Nanobody substitutions against antibiotic biosynthesis monooxygenase

An arginine stands out on the target, antibiotic biosynthesis monooxygenase: it brings a positive charge to a largely nonpolar site formed by helices, strands and loops. All structures and effects described here come from computer modelling, with no experimental confirmation.

Target sequence: MFIVHVDFDVAPQDRPHALAVLRMEVEDVRALPGCRSFAPYPDPANPSRISIVHEWETTEAFAAYAASEAFARSGEELRPLMTAPPSSRRFDATLIEDRA

Starting nanobody: QVQLQESGGGLVQPGGSLRLSCAASGSSIDELLVGWYRQAPGKQREPVAISISEDLFVYAEPVKGRFTISRDNAQNKVYLQMNSLKPEDTAVYYCWLADFSIFDQSWGQGTQVTVSS

That arginine is R79. Numbering runs sequentially along each chain, not by an antibody scheme. Each variant is made from the running best, initially the starting nanobody, and compared with it.

1. Is this binder improved by F103->A? In the binder's CDR3 loop, F103 lies against target I52, F71, S74, G75, L78 and M82, and its backbone hydrogen-bonds to target R79. Prediction: It appears not; binding worsens. The model cannot place this variant reliably. Alanine probably leaves empty a mostly nonpolar pocket that the ring fills.

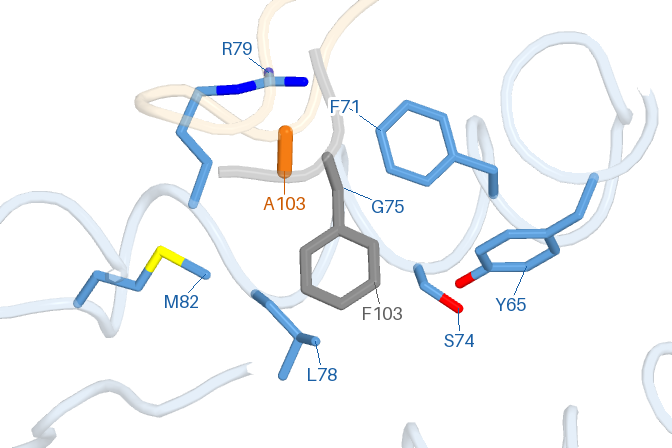
F103->A near target F71, L78, R79 and M82, with the old side chain gray, the new one orange and target residues blue. Throughout, dashed lines are the polar contacts of just the one model drawn; the text goes by what most predictions agree on, which may be fewer bonds.

2. What effect do W96->P and S101->L have on affinity? Both are in CDR3, where W96 rests on target A66 and A67, and S101 on target P86. Prediction: Affinity decreases. No dependable pose emerges. Proline may disturb the backbone while removing a broad ring, and leucine may be too bulky, but their effects cannot be separated.

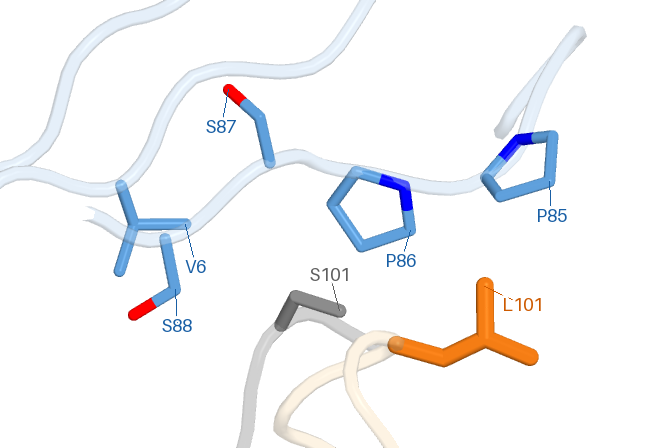
S101->L near target P86, S87 and S88.

3. Imagine a variant carrying L33->Y and V58->I: how would it compare? L33 in CDR1 touches target F62, and V58 in CDR2 touches target T59 and E60. Prediction: Lower affinity than the running best. Its placement is uncertain. Both side chains grow, so either could crowd this helical surface.

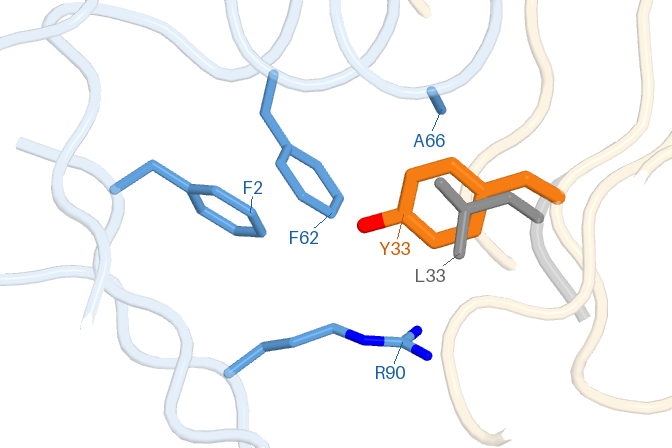
L33->Y near target F2, F62 and R90.

4. What is the binding outcome of I102->M with D104->L? In CDR3, I102 contacts target R79, M82 and P86, while D104 forms a salt bridge with R79. Prediction: An improvement, and both substitutions are carried forward. M102 touches target P86, L104 only grazes target F71 and R79, and binder Q105 gains a hydrogen bond to the backbone of target S68. The salt bridge seems dispensable, perhaps because exposed charges are already well served by water, though neither substitution can be credited alone.

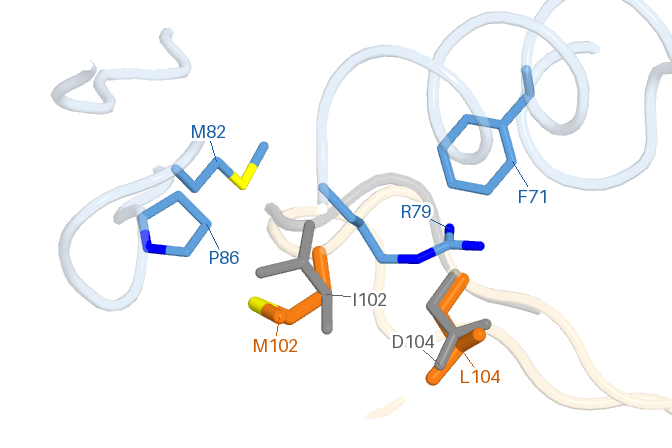
I102->M and D104->L near target F71, R79, M82 and P86.

5. After S101->V and F103->Y, does binding go down? Binder S101 meets target P86, and F103 occupies the pocket by target F71, L78 and M82. Prediction: Yes, it goes down. The modelled arrangement is unreliable. Tyrosine may push a hydroxyl into nonpolar surroundings, or branched valine may fit poorly at 101.

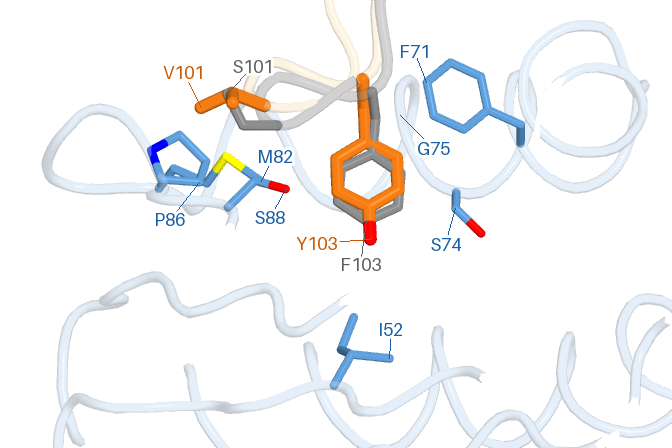
F103->Y and S101->V near target F71, M82 and P86.

6. If I introduce L33->R and Y59->F, does binding drop? Binder L33 leans on target F62, while Y59 in CDR2 just brushes target E60. Prediction: Yes, it drops sharply. No trustworthy pose is found. A long, charged side chain at a nonpolar contact is a plausible cause, although the lost tyrosine hydroxyl could also matter.

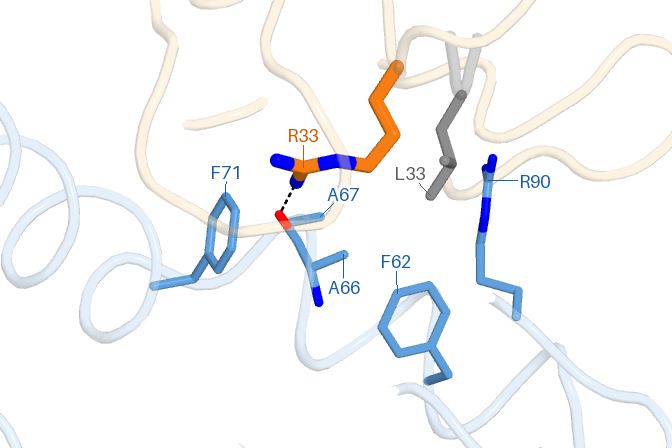
L33->R near target F62, A66 and R90.

7. Is this binder improved by F103->D? The binder's ring sits among target F71, S74, G75, L78 and M82, beside R79. Prediction: It appears not; binding worsens greatly. The variant has no convincing placement. Even with an arginine nearby, burying a carboxylate in this pocket is likely to be costly.

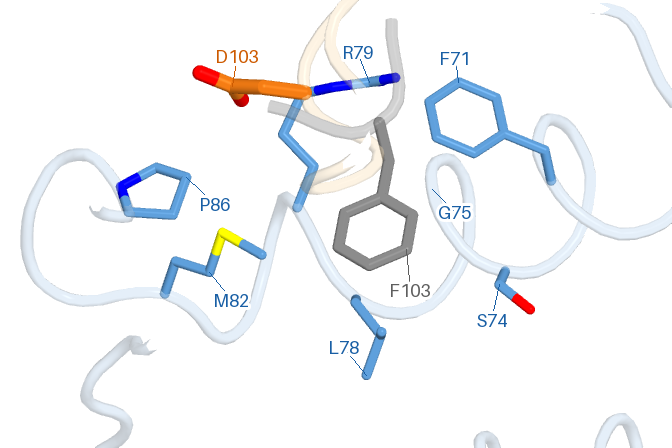
F103->D near target F71, L78, R79 and M82.

8. How does F103->V affect affinity? Binder F103 again starts in the pocket, reaching target F71, L78 and M82. Prediction: Affinity decreases steeply. The model leaves the pose unresolved. Valine is nonpolar but short and branched, suggesting that the pocket needs the ring's size and shape as well as its hydrophobicity.

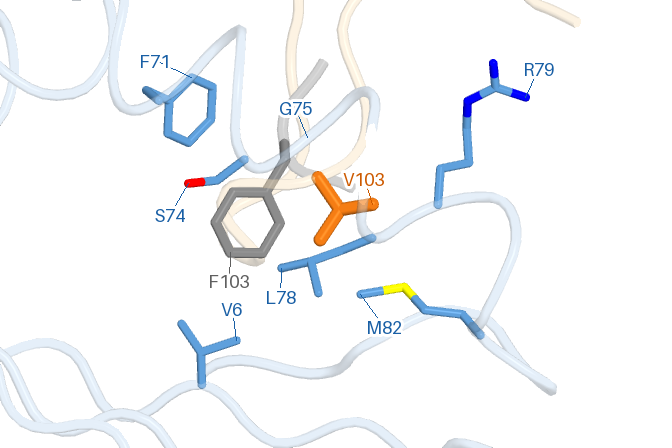
F103->V near target F71, G75, L78 and M82.

9. Imagine a variant differing only by Q105->K: how would it compare? Q105 in CDR3 touches target A67 and hydrogen-bonds to the backbone of target S68. Prediction: Much lower affinity than the running best. Where it would sit is unclear. Glutamine's neutral amide can both donate and accept hydrogen bonds, and a charged amine probably cannot stand in for it here.

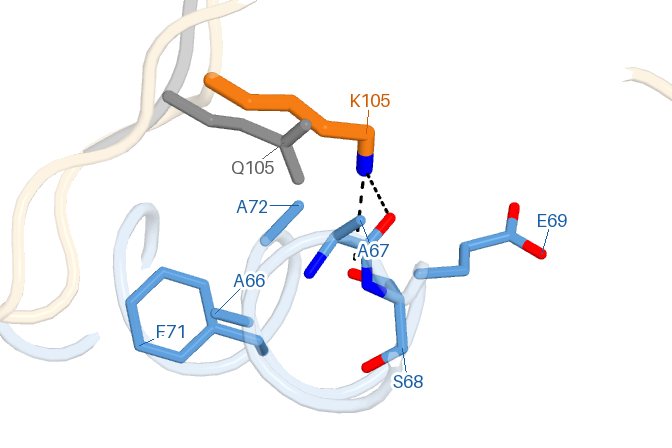
Q105->K near target A67, S68 and F71.

10. What is the binding outcome of A98->W? A98 in CDR3 makes only faint contact with target A66. Prediction: A large reduction. The complex cannot be modelled with confidence. A faint contact need not mean spare room, and tryptophan may collide with the target or reshape the loop.

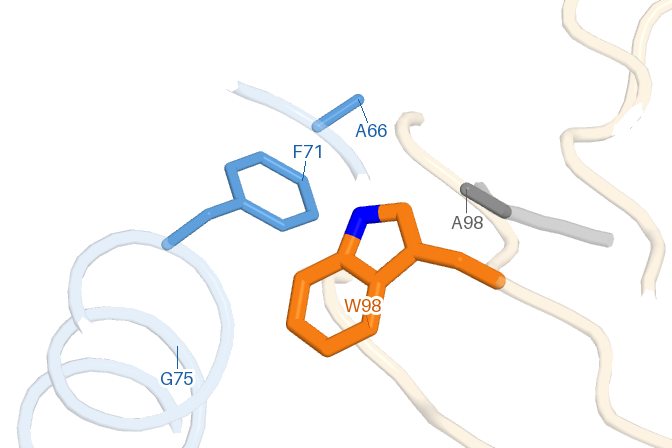
A98->W near target A66, F71 and G75.

11. After S101->I, does binding go down? Binder S101 sits against target P86, in a loop leading into a strand. Prediction: Yes, it goes down. I101 reaches target S88 as well as P86, and binder L104 settles onto target R79. These added contacts do not explain the loss; a bulky, branched residue may strain CDR3.

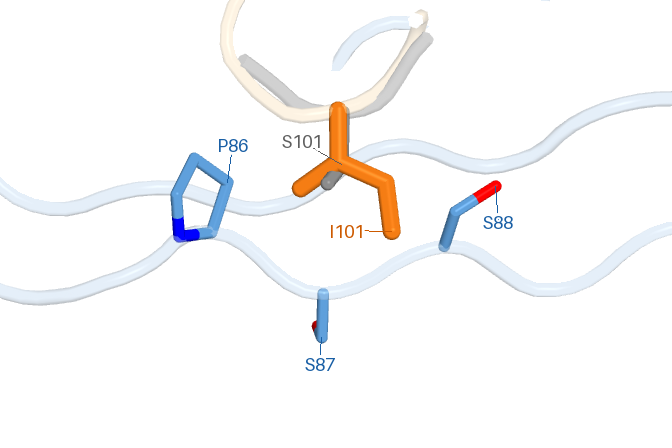
S101->I near target P86, S87 and S88.

12. If I introduce I52->V and V58->L, does binding drop? In CDR2, the binder's I52 touches target F62, and V58 touches target T59 and E60. Prediction: No, it goes up, and the pair joins the running best. V52 now meets target T59, and L58 keeps the contacts valine made. Binder Q105 adds a hydrogen bond to the backbone of target A66, while binder I50 leaves target A63. Shrinking one side chain and lengthening the other may seat CDR2 better on the helix.

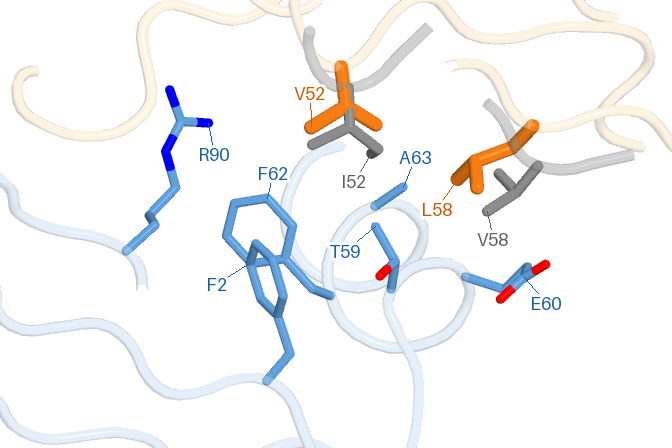
I52->V and V58->L near target T59, E60 and F62.

13. Is this binder improved by L33->Y with L58->P? Binder L33 contacts target F62, and L58 lies on target T59 and E60. Prediction: It appears not; binding worsens markedly. No reliable pose results. Proline could distort CDR2, and tyrosine at 33 features in another losing pair, but neither is tested alone.

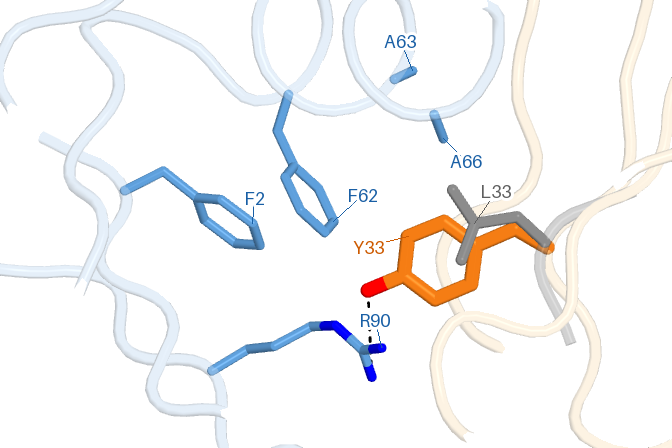
L33->Y near target F62, A63 and A66.

14. What does S101->A do to affinity? Binder S101 now touches target P86 and S87. Prediction: Affinity increases, so A101 is kept. Alanine retains P86, while binder Q105 loses its hydrogen bond to target A66 and framework W107 loses contact with target A67. The contacts do not account for the gain. Given the results with leucine, valine and isoleucine, this spot seems to suit a very small nonpolar side chain.

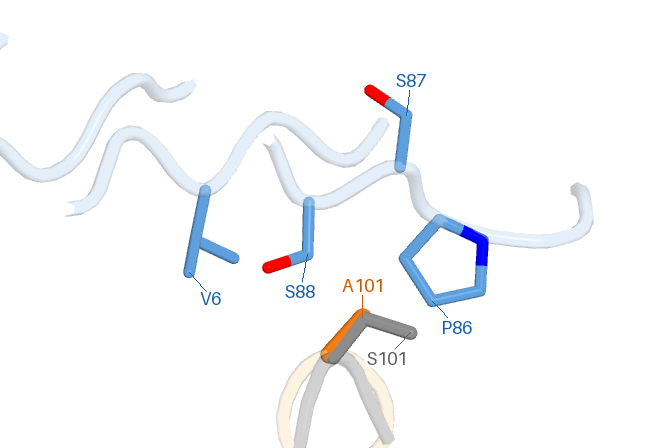
S101->A near target P86, S87 and S88.

15. Imagine a variant carrying V52->Q and L104->W: how would it compare? Binder V52 rests on target T59, and L104 skims target F71 and R79. Prediction: Far lower affinity than the running best. Q52 touches target F62 instead, W104 still makes only glancing contact, and binder F100 loses target A66. A polar amide beside F62, or extra bulk that gains no packing, could be responsible.

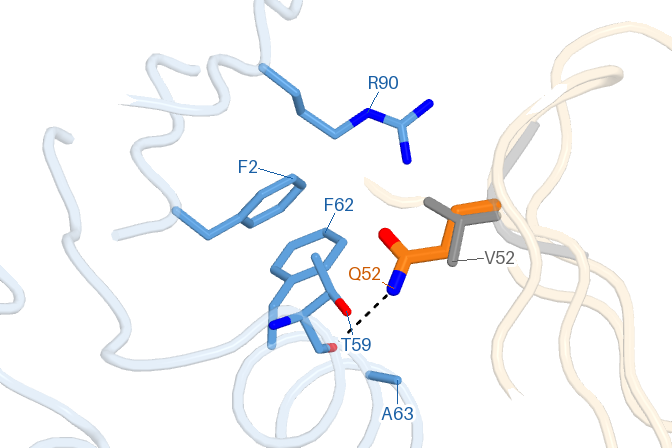
V52->Q near target T59, F62 and A63.

16. What is the binding outcome of Q105->V? Binder Q105 lies against target A67, F71 and A72 and hydrogen-bonds to the backbone of target S68. Prediction: A large reduction. The model finds no secure placement. Valine's side chain cannot hydrogen-bond, and together with the lysine result this points to a need for glutamine's reach and amide.

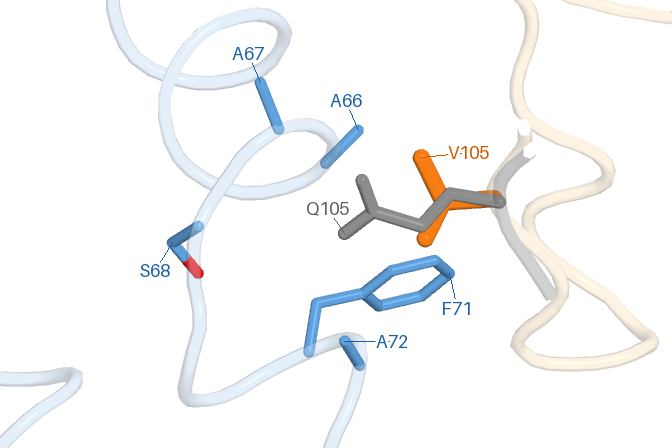
Q105->V near target A67, S68, F71 and A72.

17. After F100->I, does binding go down? F100 in CDR3 spreads across target V4, V6, H54, F62, Y65, A66 and F71. Prediction: No, it goes up instead, and I100 is kept. Isoleucine touches just target F62 and F71, but binder F103 now reaches target F8, and binder Q105 regains its hydrogen bond to target A66. The smaller side chain may let the rest of CDR3 settle more closely.

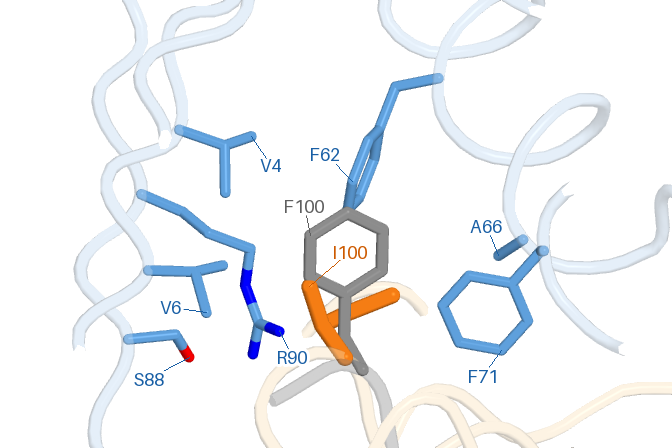
F100->I near target V4, V6, F62 and F71.

Variant 17 is the best overall, with a confidently modelled interface and predicted binding far better than the start. It carries I52->V, V58->L, F100->I, S101->A, I102->M and D104->L.

Final nanobody: QVQLQESGGGLVQPGGSLRLSCAASGSSIDELLVGWYRQAPGKQREPVAISVSEDLFLYAEPVKGRFTISRDNAQNKVYLQMNSLKPEDTAVYYCWLADIAMFLQSWGQGTQVTVSS

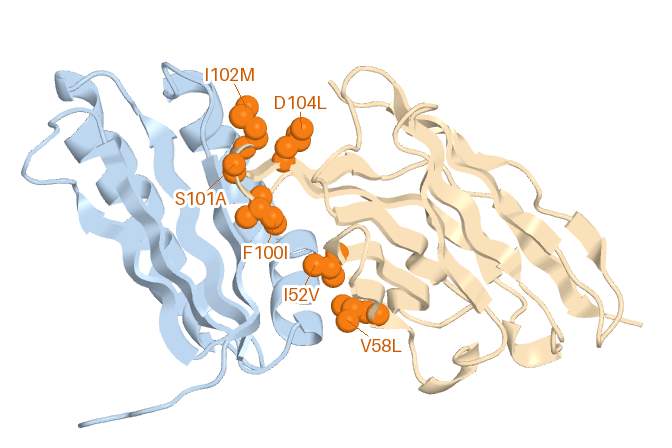
The whole final complex, with the target pale blue, the binder pale orange and side chains that differ from the start as orange spheres.

What does this target want from a binder? The predictions favor a mostly nonpolar CDR3 anchored by phenylalanine at 103, whose ring fills the pocket by target F71, L78 and M82 and whose backbone hydrogen-bonds to target R79. They also favor glutamine at binder 105, bonding to the backbone of target A66 and S68, isoleucine at 100 against target F62 and F71, and alanine at 101 beside target P86.

With less certainty, because the evidence comes from paired substitutions, they favor binder M102 with L104, V52 with L58 by target T59 and E60, L33 on target F62, and W96 on target A66 and A67. A salt bridge to R79 appears unnecessary. The modelled results argue against shrinking or charging binder 103, putting lysine or valine at 105, and adding bulk at 98 or 101, and they cast doubt on larger residues at 33 and proline at 58 or 96.